Engineer: The target is a bacterial type-4 uracil-DNA glycosylase.

Target sequence: MIELYREVSSCTRCRLHEGRTKAVFGAGDAGADLMFIGEAPGAEEDRQGLPFVGRAGQLLNELLAGIELRRDDVFVANILKSRPPGNRDPQPDEIEACWPYLERQIQLIEPRVIATLGNFATKKITGSQVGITRVRGTPQVHELAGRTVFVFPVLHPAAALRTPSLAETLREDFAKLPGLLREPLPELEPPADAAMDPVAARPDPASQLDLFG

Starting minibinder: NDDDQESRMIRQFYYGGPMKQAEKALERLEASGEGDSERARIIRSLMEQLRAAVERNDNARIIALHIRLLSFIRQ

Computed backbone of the complex, before any changes:
Amino acid sequence: MIELYREVSSCTRCRLHEGRTKAVFGAGDAGADLMFIGEAPGAEEDRQGLPFVGRAGQLLNELLAGIELRRDDVFVANILKSRPPGNRDPQPDEIEACWPYLERQIQLIEPRVIATLGNFATKKITGSQVGITRVRGTPQVHELAGRTVFVFPVLHPAAALRTPSLAETLREDFAKLPGLLREPLPELEPPADAAMDPVAARPDPASQLDLFG
Amino acid sequence: NDDDQESRMIRQFYYGGPMKQAEKALERLEASGEGDSERARIIRSLMEQLRAAVERNDNARIIALHIRLLSFIRQ
Repeated sequence: MIELYREVSSCTRCRLHEGRTKAVFGAGDAGADLMFIGEAPGAEEDRQGLPFVGRAGQLLNELLAGIELRRDDVFVANILKSRPPGNRDPQPDEIEACWPYLERQIQLIEPRVIATLGNFATKKITGSQVGITRVRGTPQVHELAGRTVFVFPVLHPAAALRTPSLAETLREDFAKLPGLLREPLPELEPPADAAMDPVAARPDPASQLDLFG
Repeated sequence: NDDDQESRMIRQFYYGGPMKQAEKALERLEASGEGDSERARIIRSLMEQLRAAVERNDNARIIALHIRLLSFIRQ
């Protein structure tokens, strides 16, 4: 873990290093069962080199406290390790360059549950176009970085800063996490096309492989 | 710059979690009547050494000790 931290801290794989103050690797327990994945660092995260330290991060701490967890009990990361200028959306080439770090974090941490924070992170992690409001609060089973995990989509805490009633929705969803952490992980079955038709055993590359590789 | 930030990251990565796992492992050993076993003594000794390494900011020793501690609690 610390060797990967050093690599990310000096990373120049994409243009975002030119505008950042500090890379934001992630933070927390390197053996955590619960990992949070957001989109990208904001302004305060970029300045401090730490994930979720702004106002949204303070709400994340309150949500964790509500389920008897602290930051030291979990691992928090983003898909991007560098802040996009003006907090613009991540671009595909930036995601592609940065994605191997997230894969290595998942491999090293070995989480049981990955909670995705907001619409962007949920879509990228699940490989689905379904919006966050339809999938939030319902666990999914995925293979990520060669591991079977629960993916648990939740609203981004920043949404509750503008719309305070969404904090209740977040608390309701967070209340499900302790039970999910105790659930046994199922073994993923082979891809449906490979299992259902021997002639279709050569899967279409576009249909199934691009969650991770 | 930041040996201070790297030291904070090392503590976050390798201290709290291993110590909690070690405490649970000791609770299981005590419940099975093995609280005075050689395995339980080694776990307590490694916990004490890891705590001392964190207090001194001995990053190399923190990294080495958390590996040794986890190996004993993971069978």

Analyst: All structures and outcomes here are computed predictions, not laboratory measurements.

Engineer: What happens with binder substitutions Gln5 to Arg, Tyr14 to Met and Ser32 to Ala in helix 1, plus Leu70 to Arg in helix 3?

Analyst: That variant comes out far behind in the prediction, with no reliable placement. In the parent sequence, binder Tyr14 lies against target Met1, Ile2 and Ala30 and hydrogen-bonds to the backbone of the first two. Losing its ring and hydroxyl may matter, but the substitutions cannot be separated.

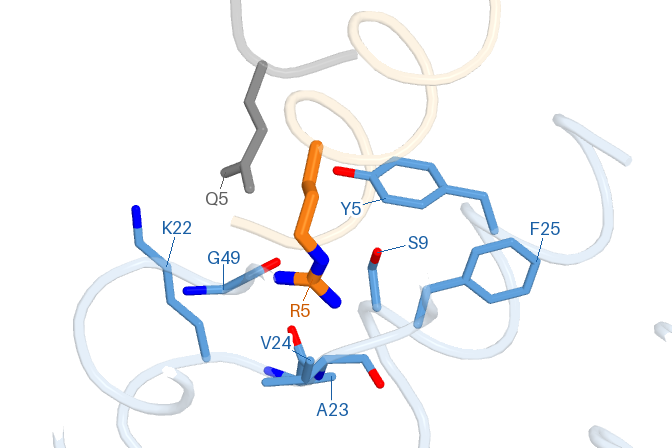
Gln5 to Arg overlaid on the parent's pose, with the old side chain gray, the new one orange and target residues, including Tyr5, Lys22 and Gly49, blue. Only one of the repeated predictions is pictured each time, with dashes for its possible hydrogen bonds; the description keeps to bonds found in a majority of the models.

Engineer: And Phe13 to Met with Leu70 to Arg?

Analyst: It comes out behind, and the binder shifts. Its Phe13 nestles among target Met1, Ile2, Tyr5, Phe25, Ala30 and Phe75, and methionine loses all the aromatic partners. Binder Arg70 gains a salt bridge to target Glu110 and hydrogen bonds to the Leu108 and Ile109 backbone, apparently too little to compensate.

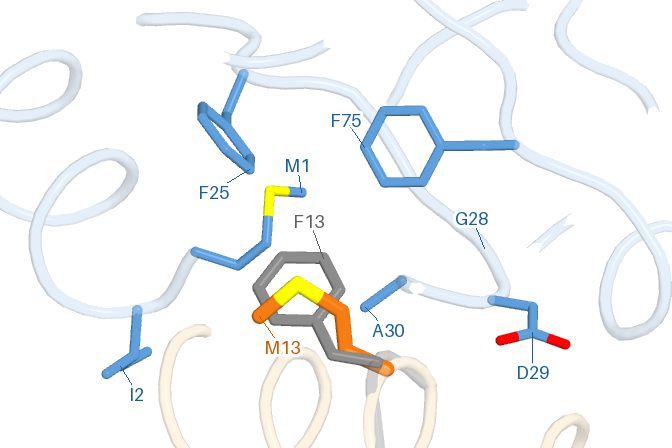
Phe13 to Met beside target Met1, Phe25 and Phe75.

Engineer: What about Gln5 to Gly, Glu6 to Met, Phe13 to His and Tyr14 to Met?

Analyst: The prediction puts it far behind and cannot settle on a pose. Methionine cannot keep binder Glu6's salt bridge to target Arg6, histidine is more polar than phenylalanine, and glycine tends to loosen helices. Any of these could contribute.

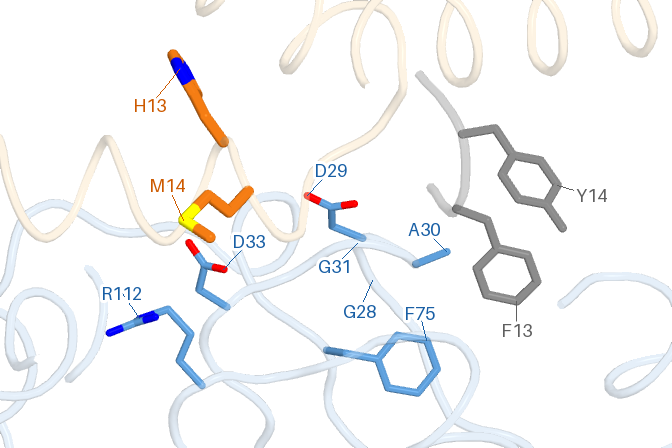
Phe13 to His and Tyr14 to Met overlaid on the parent's pose, near target Gly28, Ala30 and Phe75.

Engineer: How do Gln5 to Asp, Met9 to Val, Gln12 to Tyr and, in helix 3, Ile63 to Trp fare?

Analyst: They come out far behind, without a dependable pose. Binder Met9 normally rests on target Tyr5 and Ala27, while binder Gln12 hydrogen-bonds to the target's Gly28 backbone. Valine may be too short for the first job and tyrosine too bulky for the second.

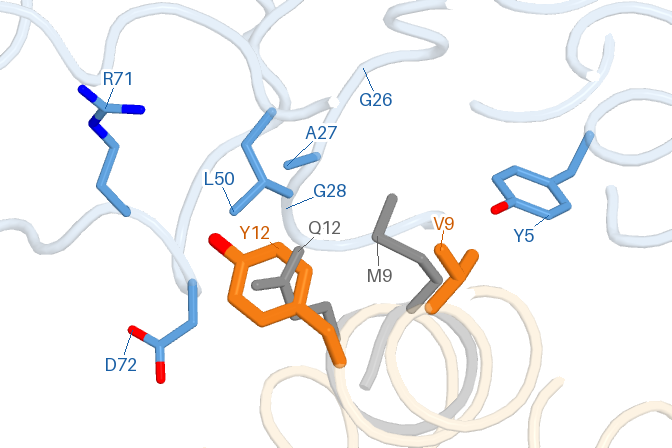
Gln12 to Tyr and Met9 to Val near target Tyr5, Ala27 and Gly28.

Engineer: Take Gln5 to Glu, Met9 to Ile, Phe13 to Trp and Gly17 to His.

Analyst: This falls far behind in the prediction, and its placement is uncertain. Tryptophan might overfill the phenylalanine's site, and histidine adds bulk where binder Gly17 just grazes target Asp29. Neither idea is tested alone.

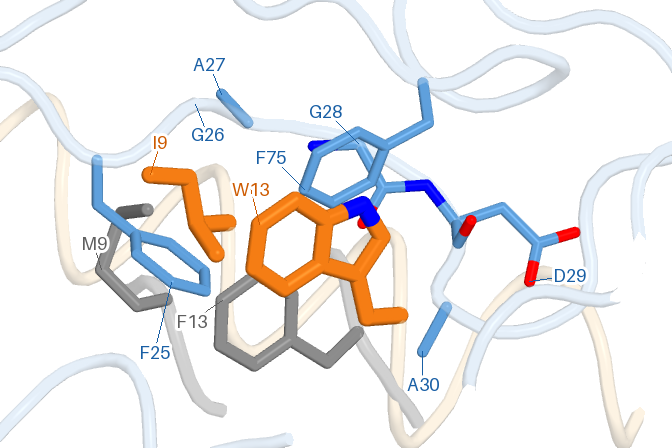
Phe13 to Trp and Met9 to Ile overlaid on the parent's pose, near target Phe25, Ala27 and Phe75.

Engineer: What do Gln5 to Leu and Ile10 to Ala do?

Analyst: The pair comes out far behind, with no trustworthy pose. Leucine's side chain cannot make binder Gln5's hydrogen bond to the target's Gly49 backbone, and alanine probably gives up binder Ile10's hydrophobic contact with target Ile2.

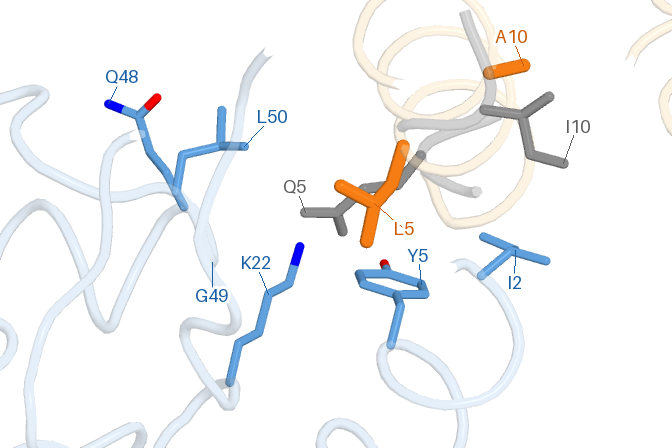
Gln5 to Leu and Ile10 to Ala overlaid on the parent's pose, near target Ile2, Gly49 and Leu50.

Engineer: And Gln5 to Glu, Glu6 to Tyr, Gln12 to His and Tyr14 to Trp?

Analyst: That lands far behind the parent sequence. All four original residues make polar contacts with the target, which new shapes and charges could disrupt. With no credible pose, the cause stays open.

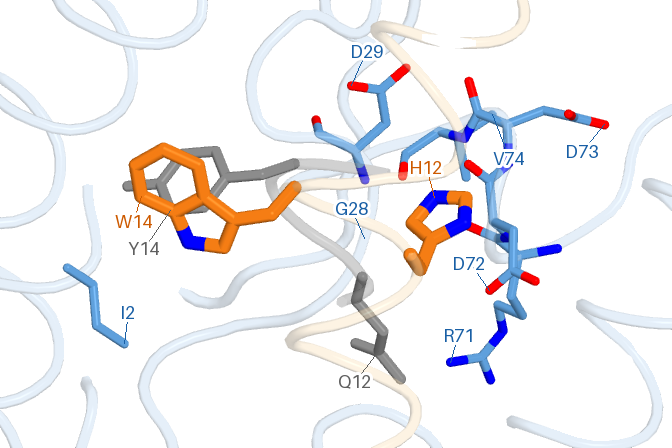
Tyr14 to Trp and Gln12 to His overlaid on the parent's pose, near target Ile2, Gly28 and Asp29.

Engineer: How about Asp2 to Lys with Gln5 to Leu?

Analyst: It comes out behind in the prediction. Binder position 2 has no lasting contact either way. Binder Leu5 trades the bond to target Gly49 for contact with Leu50, and binder Phe13 loses its backbone bond to target Gly28. The setback is smaller than when Leu5 accompanies Ala10, which suggests that binder Ile10 matters.

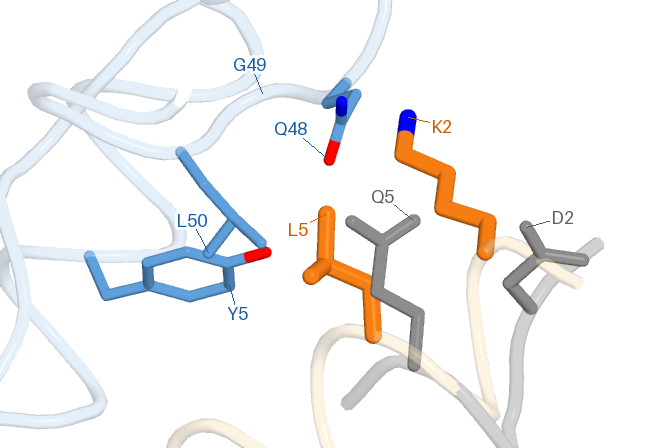
Gln5 to Leu and Asp2 to Lys near target Gly49 and Leu50, with the parent overlaid on the new pose.

Engineer: What about Gln5 to Ile and Glu6 to Lys?

Analyst: The variant ends up far behind and cannot be placed with confidence. Binder Glu6 pairs with target Arg6, so reversing its charge plausibly turns attraction into repulsion. Isoleucine also removes the hydrogen-bonding group at binder position 5.

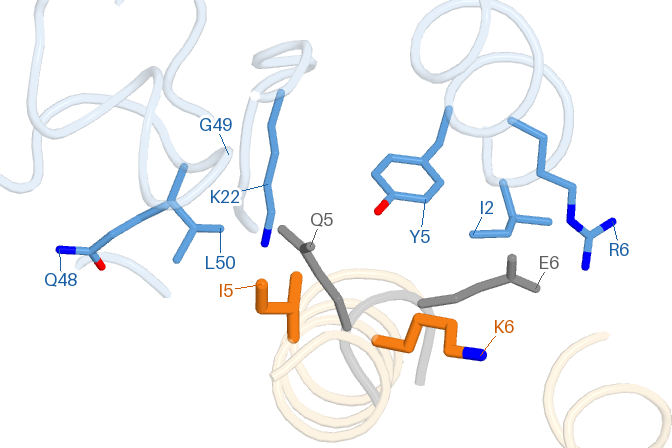
Glu6 to Lys and Gln5 to Ile overlaid on the parent's pose, near target Tyr5, Arg6 and Gly49.

Engineer: Suppose Glu6 to Lys comes with Gln12 to Ile, Tyr14 to Arg and Ile63 to Trp.

Analyst: The prediction leaves that far behind, again without a clear pose. Besides the charge reversal, it removes the amide facing target Gly28 and puts a charge where a ring covers target Met1 and Ile2. Each is a possible cost.

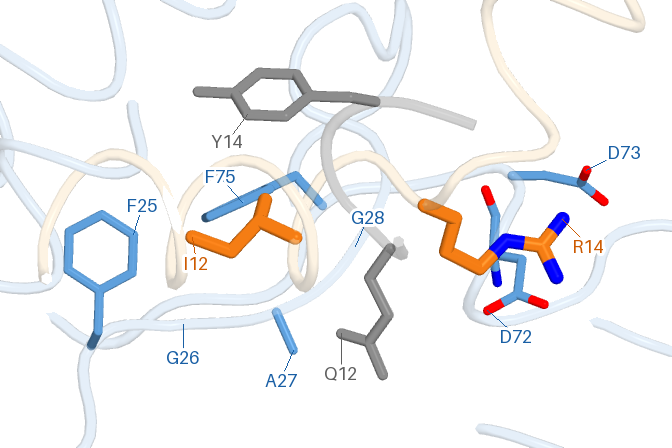
Tyr14 to Arg and Gln12 to Ile overlaid on the parent's pose, near target Phe25, Ala27 and Gly28.

Engineer: And Gln12 to Ile, Phe13 to Ile, Tyr14 to Met and Lys20 to Arg?

Analyst: It comes out behind, in a shifted pose. Binder Ile13 keeps a backbone bond to target Ala30 but packs only against Met1, and binder positions 5, 12 and 14 lose their hydrogen bonds. Binder Arg20 retains the salt bridge to target Asp73, and binder Lys24 joins it, seemingly without offsetting those losses.

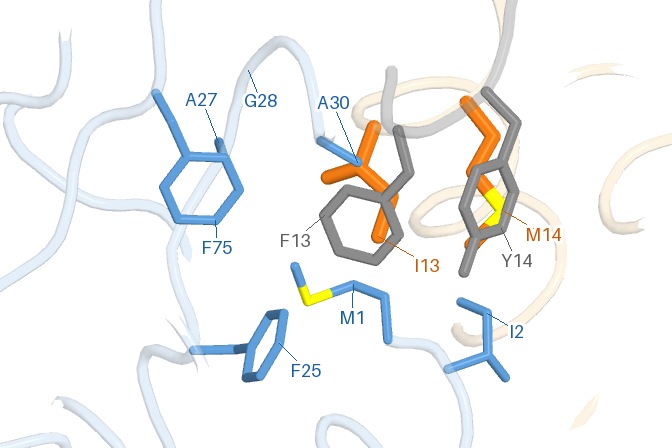
Phe13 to Ile and Tyr14 to Met beside target Met1, Ile2 and Phe25.

Engineer: What follows from Asp2 to Glu, Phe13 to Gly, Lys20 to His and Ile63 to Met?

Analyst: This one is far behind in the prediction, with its pose unresolved. Glycine removes the binder's Phe13 ring entirely, and mostly neutral histidine is probably a poorer partner than lysine for target Asp73.

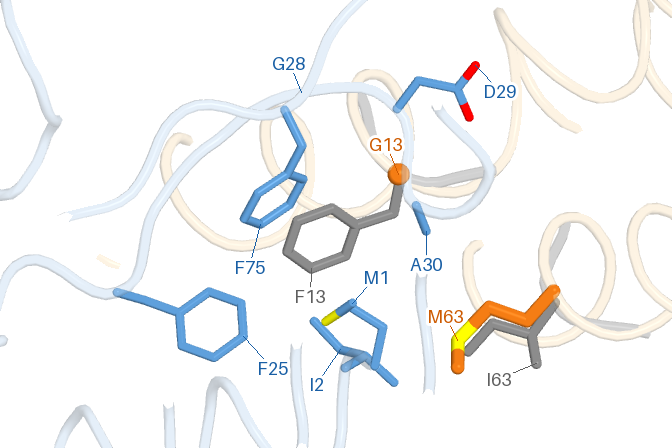
Phe13 to Gly and Ile63 to Met overlaid on the parent's pose, near target Ile2, Phe25 and Phe75.

Engineer: Consider Glu6 to Gln, Ile10 to Ala, Phe13 to Leu and Gly17 to Arg.

Analyst: It comes out far behind and docks differently. Binder Gln6 now meets target Glu44 and Gly54, while binder Ala10, Leu13 and Arg17 meet target Val53, Arg71 and Asp72, respectively. Positions 6, 10 and 13 all leave target Ile2, suggesting that the original side chains help hold the helix there.

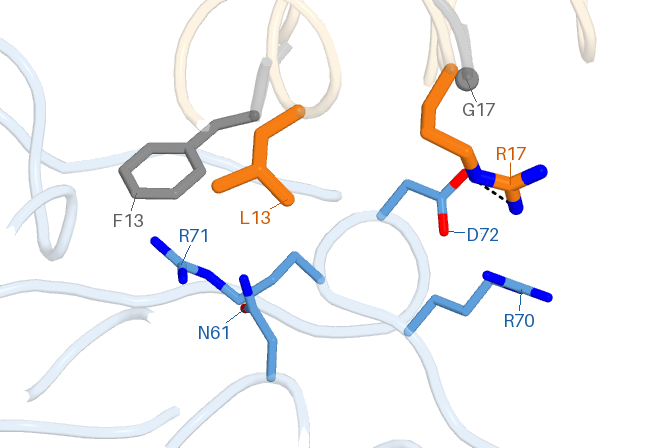
Phe13 to Leu and Gly17 to Arg near target Arg70, Arg71 and Asp72, with the parent overlaid on the new pose.

Engineer: How about Lys20 to Arg, Lys24 to Arg, Leu70 to Arg and Arg74 to Lys?

Analyst: That comes out ahead in the prediction and becomes the parent sequence, with all four carried forward. Binder Arg20 bridges target Asp72 as well as Asp73, despite the target's nearby Arg70, while binder Arg24 only brushes Asp73.

Binder positions 70 and 74, previously without stable contacts, now engage. The binder's Arg70 pairs with target Glu110 and hydrogen-bonds to the backbone of Ala30, Leu108 and Ile109. Its Lys74, in the terminal loop, pairs with target Asp33 and bonds to the Gly31 backbone. Binder Pro18 and Gln21 also pick up target Asp29. Matching this acidic surface while keeping Phe13 and Tyr14 probably explains the gain, though no single substitution can be credited.

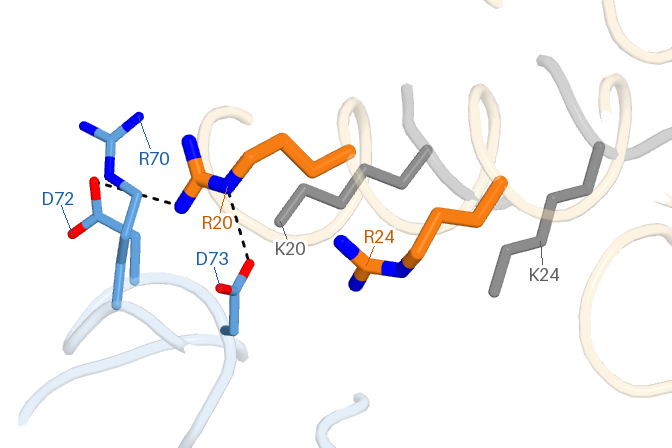
Lys20 to Arg and Lys24 to Arg near target Arg70, Asp72 and Asp73.

Engineer: On that parent, what do Gln5 to Arg and His66 to Phe do?

Analyst: They come out ahead, and both join the parent sequence. Binder Gln5 hydrogen-bonds to target Tyr5 in this background. The longer arginine keeps that bond and reaches the target's Gln48 and Gly49 backbone, despite nearby Lys22. In helix 3, binder Phe66 covers target Ala30 and Gly31, where histidine has no persistent contact, while binder Phe13 lets go of its packing against Ala30. A flat ring may suit those small loop residues, but either substitution could drive the gain.

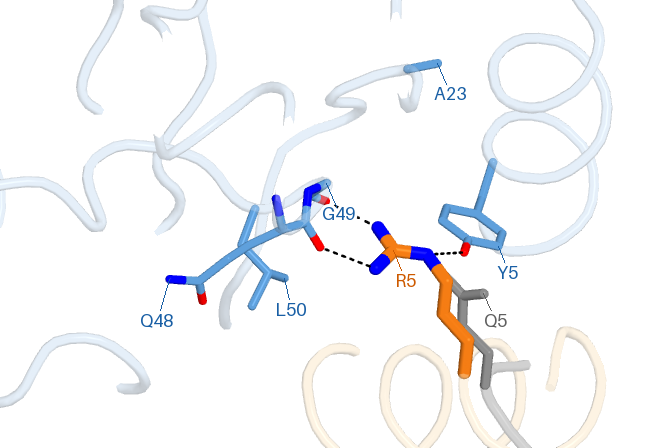
Gln5 to Arg beside target Tyr5, Gln48 and Gly49.

Engineer: And Arg5 to Ile, Ile10 to Ala, Phe13 to Tyr and Arg24 to Gln?

Analyst: In the prediction, this drops far behind. Binder Ile5 loses arginine's hydrogen bonds, Ala10 scarcely reaches target Ile2, and binder Gln24 has no regular partner. Binder Tyr13 still meets target Met1, Phe25 and Phe75 but loses Ile2, Tyr5 and the Gly28 backbone bond. A looser fit against the target's first helix is a likely cause.

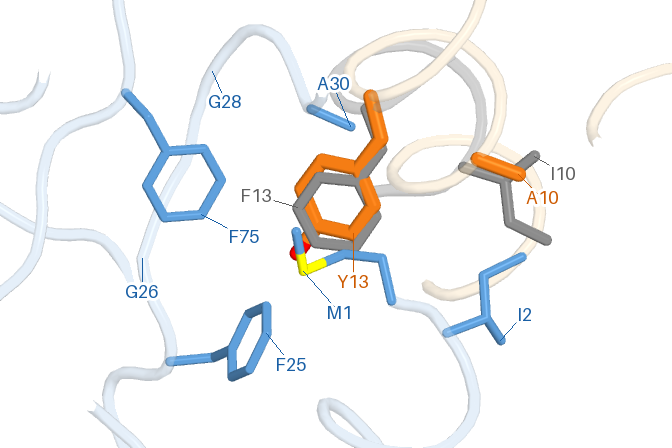
Phe13 to Tyr and Ile10 to Ala beside target Ile2, Phe25 and Phe75.

Engineer: What about Arg5 to Lys, Tyr14 to Val, Arg24 to Leu and Phe66 to Trp?

Analyst: It comes out far behind, with no convincing placement. Valine may be too small to cover target Met1, tryptophan may crowd target Ala30 and Gly31, and lysine lacks arginine's broad hydrogen-bonding tip. Their shares are unknown.

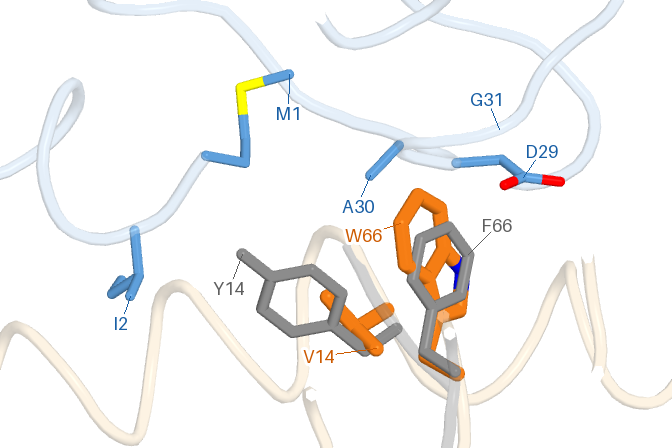
Phe66 to Trp and Tyr14 to Val overlaid on the parent's pose, near target Met1, Ala30 and Gly31.

Engineer: Which design is best overall?

Analyst: The one carrying Gln5 to Arg, Lys20 to Arg, Lys24 to Arg, His66 to Phe, Leu70 to Arg and Arg74 to Lys. It comes out far ahead of the start, with a confidently predicted interface.

Final sequence: NDDDRESRMIRQFYYGGPMRQAERALERLEASGEGDSERARIIRSLMEQLRAAVERNDNARIIALFIRLRSFIKQ

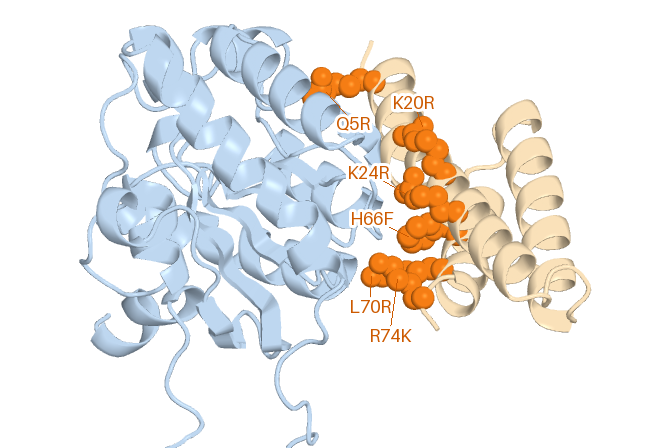
The whole final complex, with the target pale blue, the binder pale orange and side chains that differ from the start as orange spheres.

Engineer: So what does this target want from a binder?

Analyst: The predictions favor a hydrophobic center on binder helix 1: Phe13 among target Met1, Ile2, Tyr5, Phe25 and Phe75, supported by binder Met9, Ile10 and Tyr14. Beside it, they favor an acid at binder position 6 for target Arg6, and hydrogen-bond donors, such as binder Arg5, Gln12 and Gln21, for exposed target backbone.

Farther out, they favor positive charges: binder Arg20 for target Asp72 and Asp73, binder Arg70 for target Glu110, and binder Lys74 for target Asp33. Binder Phe66 adds a ring over target Ala30 and Gly31.

They disfavor variants that replace binder Phe13 or Tyr14, even with other aromatics, shrink Ile10 or remove Glu6's negative charge, although those changes always come with others. The favored route is to preserve the center and add contacts around its edge.